Designing a minibinder against WSCI

The target is the subtilisin-chymotrypsin inhibitor WSCI from Triticinae.

Target sequence: MSSVVKKPLGGNTDTGDHHNQKTEWPELVGKSVEEAKKVILQDKSEAQIVVLPVGTIVTMEYRIDRVRLFVDSLDKIAQVPRVG

Starting binder sequence: QHLSPRERDIRQLRRFIRLFRRKLEAARGDERIRRIIERIIERLRDHLRRARESEGDEPPGGFEFPVSKEERRRLRRFLRRHPSDEFRRFFRIQ

Predicted complex (target, then binder):
């Protein structure tokens, strides 16, 4: 049964990933870390959030559960948060 | 090749150290860049030590190394002058 392996409470589907499985949050640029975490966890409850200053050297491996938040010196979101 | 997550991490960390050692050699005569790269290598060696000593249920992770705005600018300039396709495949300066 390849079409029904989904968790029904979450509404997880292969067809509608942008509704509950969005991969970027452009609306969060300029917001605080606390506000951004709240929004990201509402949209992606399994998110592993990593807060990093702008200018951090990062590896480019893809992690489907990770969202890196790059913040400025005032701890405001400085770049579009993305899954990866 | 089907390596365990731990074995994959160890192999990858050794590769990263080698890539940064090549950058360290290219940075002869630039002590500011050399200090940045040496700090990165020391962080990678610490990760490698932990990966070798763990019982194998540590999650695989990325590598993140913050640098100051001035260090970022210097490092971007240096990497542009010393390009490496292999280095660019694995690292991004945010």
């Amino acid at each position: 049964m390849s079409s029904v392996v989904k968790k029904p409470l979450g509404g997880n589907t292969d067809t509608g990933d942008h509704h509950n499985q969005k991969t970027e949050w452009p609306e969060l640029v300029g917001k605080s870390v606390e506000e951004a975490k709240k929004v990201i966890l509402q949209d992606k409850s399994e998110a592993q959030i990593v807060v990093l200053p702008v200018g951090t050297i990062v590896t480019m491996e893809y992690r489907i559960d990770r969202v890196r938040l790059f913040v400025d010196s005032l701890d405001k979101i400085a770049q579009v948060p993305r899954v990866g | 090749q089907h390596l365990s997550p731990r074995e994959r991490d160890i192999r990858q960390l050794r590769r990263f150290i080698r890539l940064f050692r090549r950058k360290l050699e290219a940075a002869r005569g630039d002590e500011r860049i050399r200090r940045i790269i040496e700090r990165i290598i020391e962080r990678l060696r610490d990760h490698l030590r932990r990966a070798r000593e763990s019982e194998g249920d540590e999650p695989p992770g990325g590598f993140e190394f913050p640098v100051s705005k001035e260090e970022r600018r210097r490092l971007r300039r240096f990497l542009r002058r010393h390009p490496s396709d292999e280095f660019r495949r694995f690292f991004r300066i945010q």

Every structure and binding outcome here is a computed prediction, with no experimental measurement behind it.

In round 1, is the Phe65Gly variant predicted to be a better binder than the starting design?

Result: No, it is predicted worse. Phe65, in the binder's first strand, lies against target Ile57 and shares a backbone hydrogen bond with it. With glycine there, the binder has no reliable placement on the target. Glycine removes the ring and makes the backbone more flexible, either of which could loosen the strand pairing.

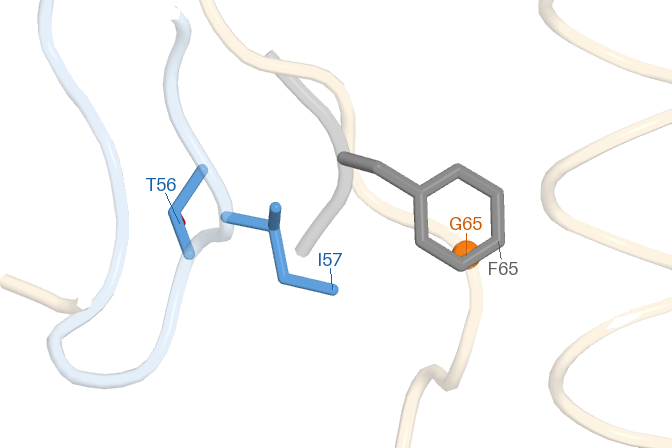
Phe65Gly laid onto the earlier design's pose near target Thr56 and Ile57, with the old side chain gray, the new one orange and target residues blue. Throughout, dashed lines are the polar contacts of just the one model drawn; the text goes by what most predictions agree on, which may be fewer bonds.

In round 2, how does Pro66Arg/Arg92Met fare against the running best, still the starting design?

Result: It fares worse in the prediction. Binder Pro66 rests on target Pro53 and Thr56, while Arg92, in the binder's second strand, pairs backbones with target Val58 and leans on Met60. The variant's binding position is uncertain, and with both strands altered, neither edit can be singled out.

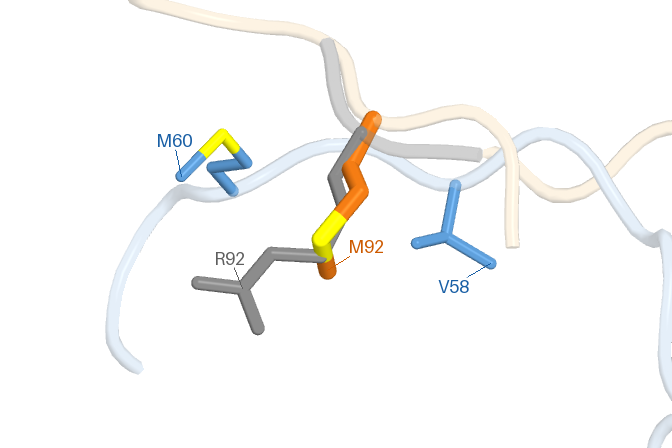
Arg92Met with target Val58 and Met60.

In round 3, should Pro66Asp be carried forward?

Result: No, it is predicted to undermine binding. No dependable arrangement replaces the one in which proline meets target Pro53 and Thr56. Aspartate, like arginine before it, is charged, so this largely nonpolar spot may prefer a compact, neutral ring.

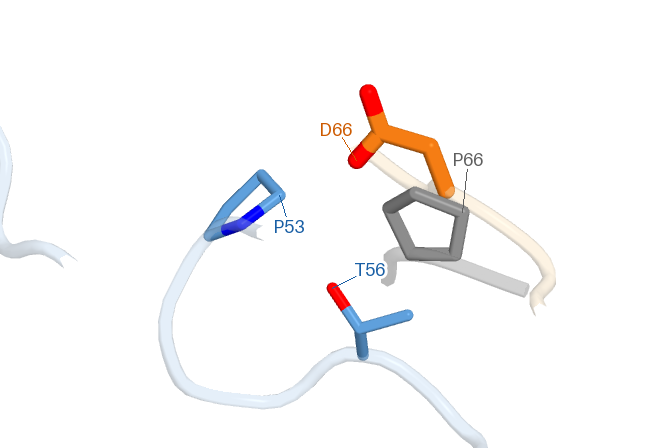
Pro66Asp with target Pro53 and Thr56.

In round 4, does Val67Met make the association less stable?

Result: Yes, the modelled association is less stable. Val67, in the loop after the binder's first strand, only grazes target Val54, Gly55 and Ile57. The long, flexible methionine may fit that space poorly, but the variant's placement is too uncertain to tell.

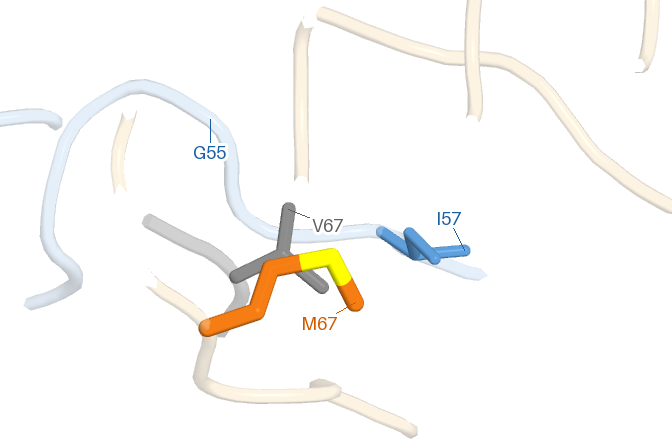
Val67Met laid onto the earlier design's pose, with target Gly55 and Ile57.

In round 5, is Gly61Glu/Arg92Asn predicted to be the better binder?

Result: No, it is predicted worse. The binder's loop residue Gly61 just brushes target Glu61 and Arg63, and binder Arg92 lies along target Met60. The variant finds no clear seat. Asparagine is shorter than arginine and less suited to strands, which could matter, though the glutamate could also be responsible.

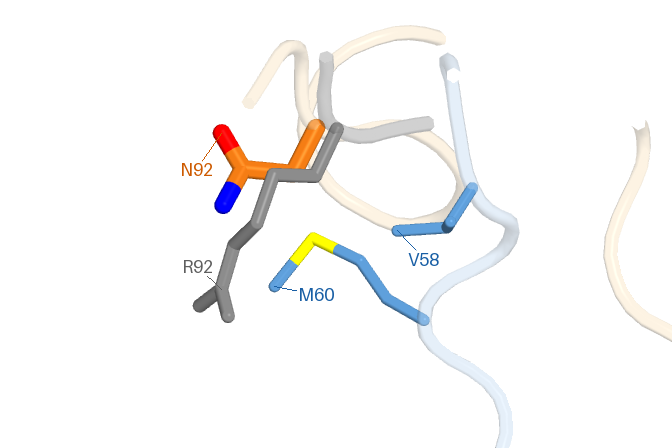
Arg92Asn with target Val58 and Met60.

In round 6, how does Gly62Asn/Arg89Trp compare with the running best?

Result: It is predicted to fare worse, so the starting design stays. In the binder, the loop backbone at Gly62 hydrogen-bonds to target Glu61, and Arg89 of the fourth helix scarcely reaches target Met60. The variant cannot be placed with confidence. The loop may need glycine's freedom, or tryptophan may be too bulky.

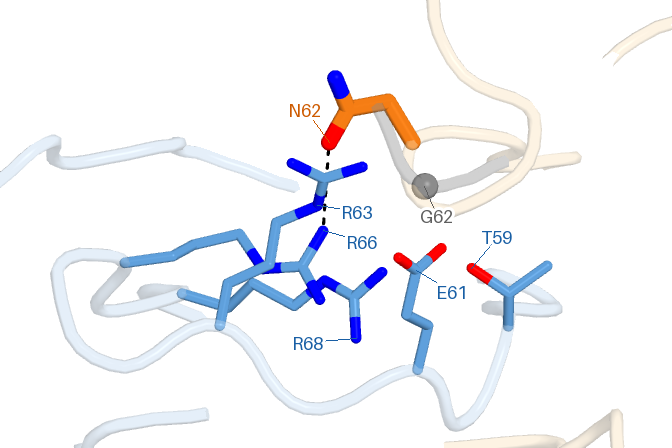
Gly62Asn with target Thr59, Glu61, Arg63, Arg66 and Arg68.

In round 7, should Phe16Tyr/Gly61Asp be carried forward?

Result: Yes, it is predicted to boost binding and becomes the running best. Tyr16, in the binder's first helix, rests on target Thr59 as phenylalanine does. Binder Asp61 turns a glancing contact into a salt bridge with target Arg63. That pairing of opposite charges is a plausible contributor, but the edits arrive together and neither can take sole credit.

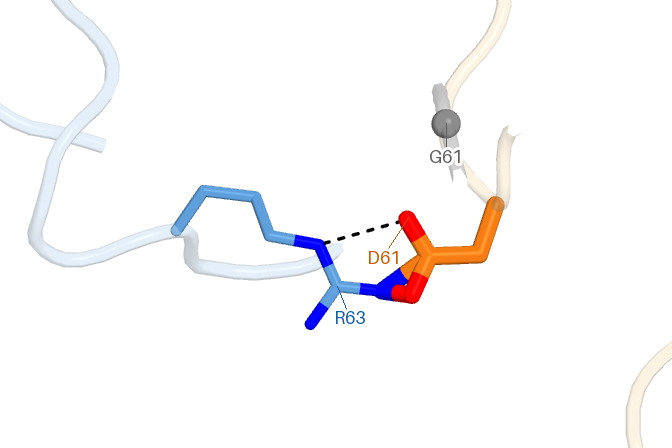
Gly61Asp with target Arg63.

In round 8, does Ile40Val/Phe91Tyr make the association less stable?

Result: Yes, it is predicted to be far less stable, and the pair is dropped. Ile40, in the binder's second helix, skims target Ile57, and Phe91, in its second strand, presses on target Thr59. No trustworthy complex emerges for the variant. The added hydroxyl may be buried without a partner, or the smaller valine may leave a gap.

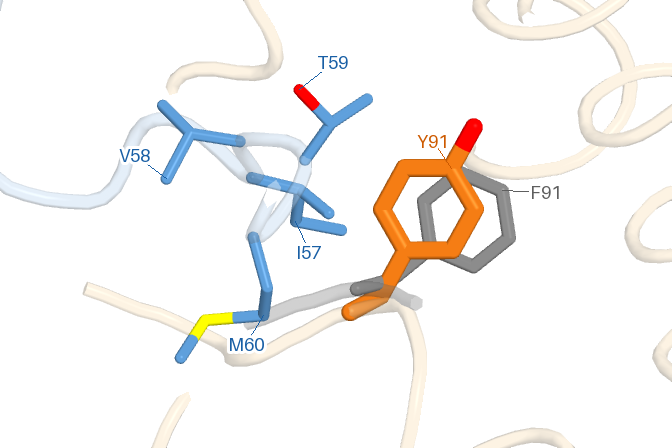
Phe91Tyr with target Ile57, Val58, Thr59 and Met60.

In round 9, is Phe90His predicted to be the better binder?

Result: No, it is predicted worse, and the running best stands. Position 90, in the binder's fourth helix, shares a backbone hydrogen bond with target Met60 with either side chain. The contacts do not explain the loss.

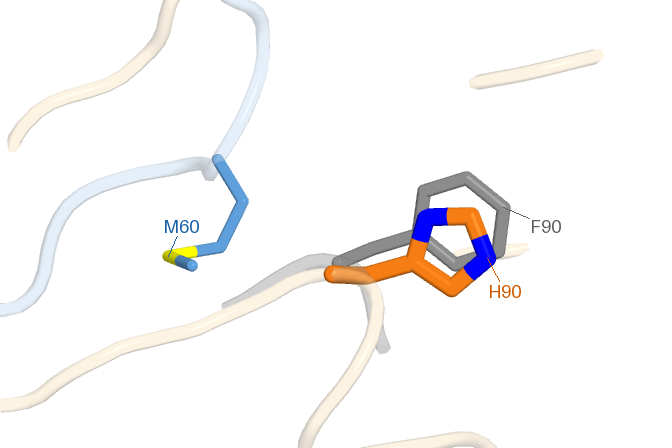
Phe90His with target Met60.

In round 10, how does Phe65Leu fare against the running best?

Result: It fares far worse in the prediction. Binder Phe65 holds target Ile57 through both backbone and side chain, whereas the leucine variant has no settled position. Leucine is also nonpolar, so the ring's size or flat shape probably matters.

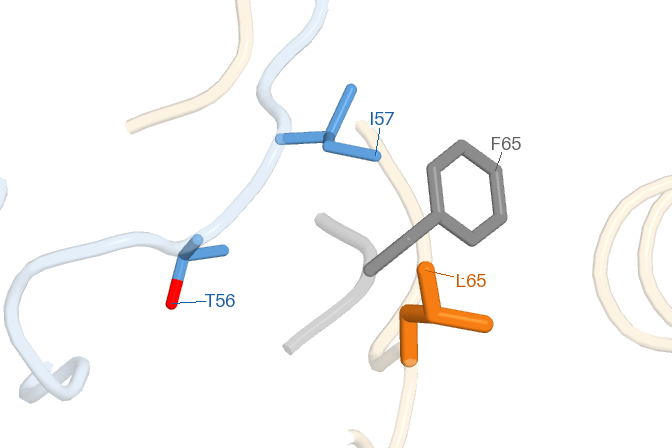
Phe65Leu laid onto the earlier design's pose, with target Thr56 and Ile57.

In round 11, should Val67Leu go into the design?

Result: Yes, it is predicted to strengthen binding and joins the running best. Where valine only brushes target Gly55 and Ile57, leucine nestles against Ile57. Given methionine's result, the gain likely depends on leucine's branched shape as well as its reach. Binder Asp61 loses its salt bridge to target Arg63 and binder Gln94 its packing against target Val58, so the design can improve without either contact.

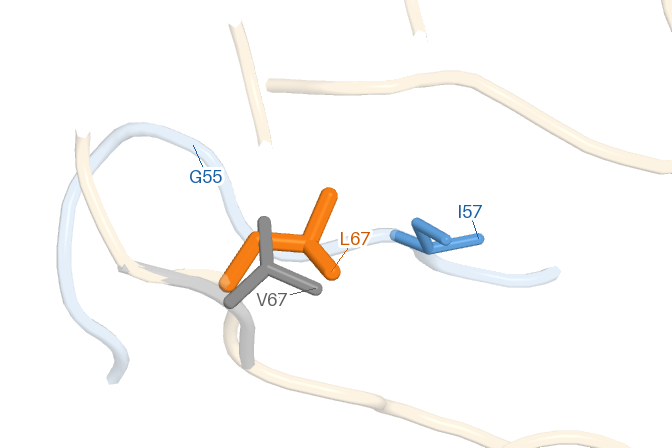
Val67Leu with target Gly55 and Ile57.

In round 12, does Pro59Glu/Phe90His make the association less stable?

Result: No, the computed association becomes more stable, and both edits are kept. Binder position 59, in a loop, has no lasting target contact before or after, and binder His90 retains the backbone bond to target Met60. These contacts leave the gain unexplained. Since Phe90His alone is unfavorable in round 9, the glutamate or the changed background, now including Leu67, may make the difference.

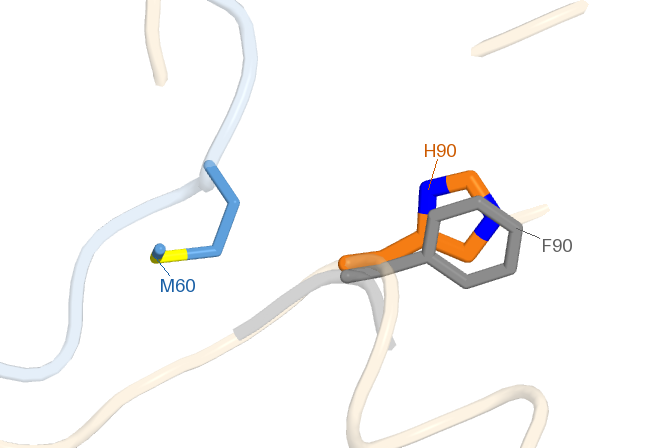
Phe90His beside target Met60.

In round 13, is Phe65Leu predicted to give a better binder on this updated background?

Result: No, it is again predicted far worse. With phenylalanine, the binder strand pairs with and covers target Ile57; with leucine, the binder's placement is once more unresolved. The recent gains apparently cannot make up for losing the ring.

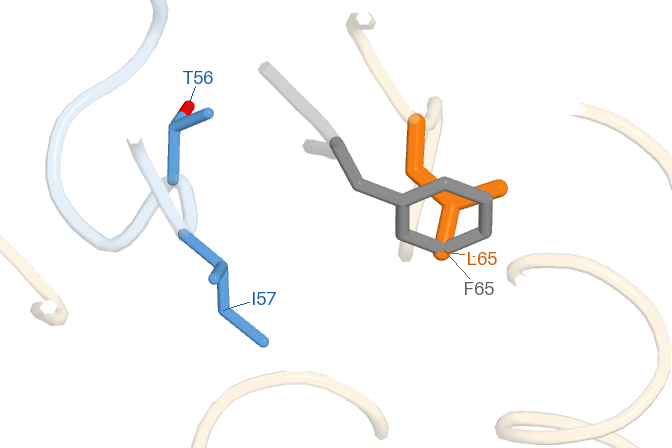
Phe65Leu with target Thr56 and Ile57.

In round 14, how does Glu64Leu/Arg72Trp compare with the running best?

Result: It is predicted to fare far worse and is set aside. Glu64, in the binder's first strand, lies against target Leu52, Thr56, Val58 and Arg68 and forms salt bridges with target Arg66 and Arg68. Arg72, in the binder's third helix, rests on target Gly55. In the variant the binder shifts, and Leu64, Trp72 and Leu75 all meet target Ile57.

Binder Phe20 meanwhile leaves that isoleucine, and the backbone hydrogen bonds from binder Pro60 to target Arg63 and from binder Phe63 to target Thr59 disappear. Leucine cannot balance the arginines' charge, so a lost anchor is a reasonable inference, though the bulky tryptophan could also drive the shift.

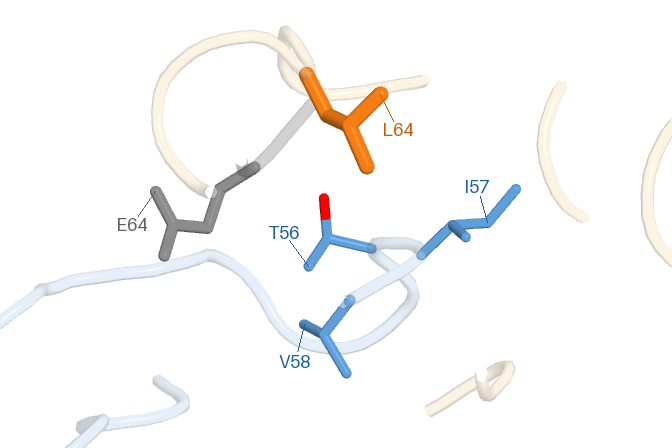
Glu64Leu, with the old binder laid onto the new pose, near target Thr56, Ile57 and Val58.

In round 15, should Arg72Ala be carried forward?

Result: Yes, it is expected to boost binding and becomes the running best. Alanine still sits against target Gly55, although binder Glu64 no longer packs against target Thr56, nor binder Phe65 against target Ile57. Glycine has no side chain, so a small methyl group may approach it comfortably, without the cost of holding a long, charged arginine still.

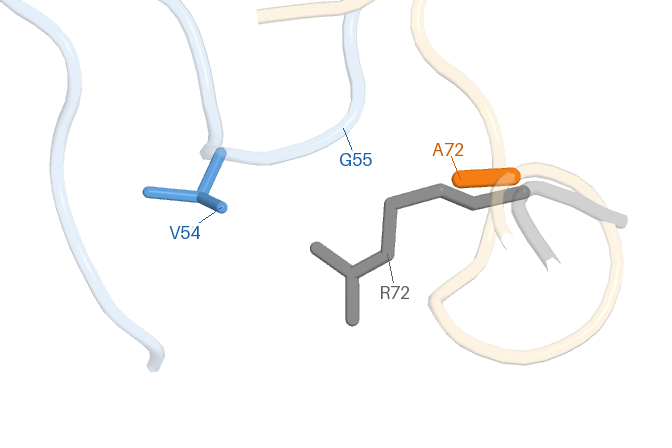
Arg72Ala with target Val54 and Gly55.

In round 16, does His90Phe make the association less stable?

Result: No, predicted stability is about the same, and His90 stays in the binder. The backbone bond to target Met60 persists with either residue. Histidine thus shows no clear advantage, which hints that Pro59Glu matters more in round 12, though that edit is not tested alone.

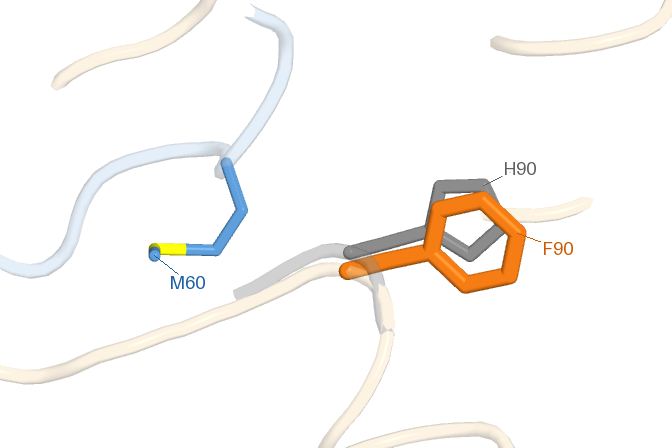
His90Phe with target Met60.

In round 17, is Tyr16Ile predicted to be the better binder?

Result: No, it is predicted far worse. Tyrosine rests on target Thr59, which isoleucine hardly reaches. Binder Phe20 also loses its contact with target Ile57, while binder Glu59 gains one with target Arg63. Both phenylalanine and tyrosine reach the threonine, suggesting that the first helix needs a large aromatic side chain to span the gap.

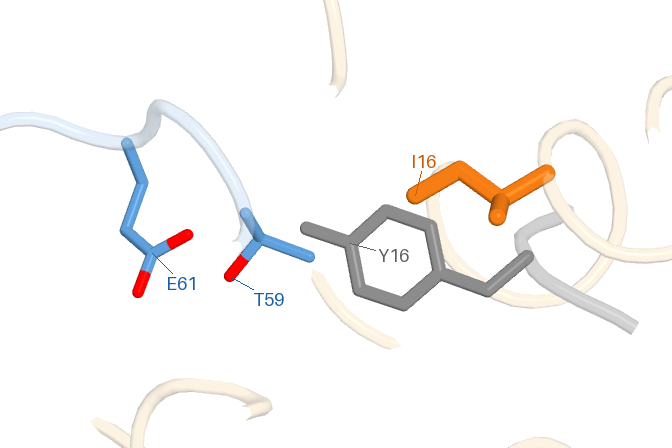
Tyr16Ile with target Thr59 and Glu61.

The overall best is the design from round 15, carrying Phe16Tyr/Pro59Glu/Gly61Asp/Val67Leu/Arg72Ala/Phe90His. It is predicted to be a far better binder than the start, and its interface is modelled with confidence.

Final binder sequence: QHLSPRERDIRQLRRYIRLFRRKLEAARGDERIRRIIERIIERLRDHLRRARESEGDEEPDGFEFPLSKEEARRLRRFLRRHPSDEFRRHFRIQ

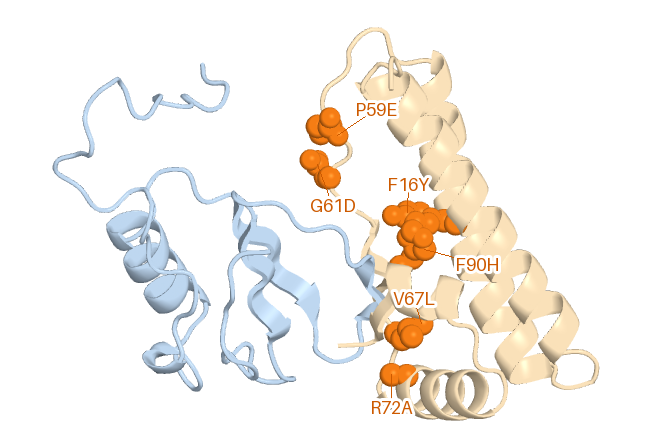
The whole final complex, with the target pale blue, the binder pale orange and the side chains that differ from the start as orange spheres.

The predictions favor a binder that grips the target's stretch from Gly55 to Met60 backbone to backbone. Binder Phe63, Phe65 and Leu67 pair with target Thr59, Ile57 and Gly55, while binder His90, Arg92 and Gln94 pair with the intervening Met60, Val58 and Thr56.

Around that framework, they favor aromatic rings at binder positions 16, 20, 63 and 91 to cover target Ile57 and Thr59. Phenylalanine is preferred at binder position 65, even though only its backbone bond remains in the final model. The other favored binder residues are a glutamate at 64 facing target Arg66 and Arg68, proline at 66 against target Pro53, leucine at 67, and a small alanine at 72 against target Gly55. In the final design, position 90 accepts histidine or phenylalanine. The acidic residues at binder positions 59 and 61 accompany gains, but their separate worth is unresolved.

The predictions argue against glycine or leucine at binder position 65, aspartate at 66, methionine at 67 and isoleucine at 16. They also suggest caution in replacing binder Gly62, Glu64, Phe91 or Arg92, though that evidence comes only from paired edits.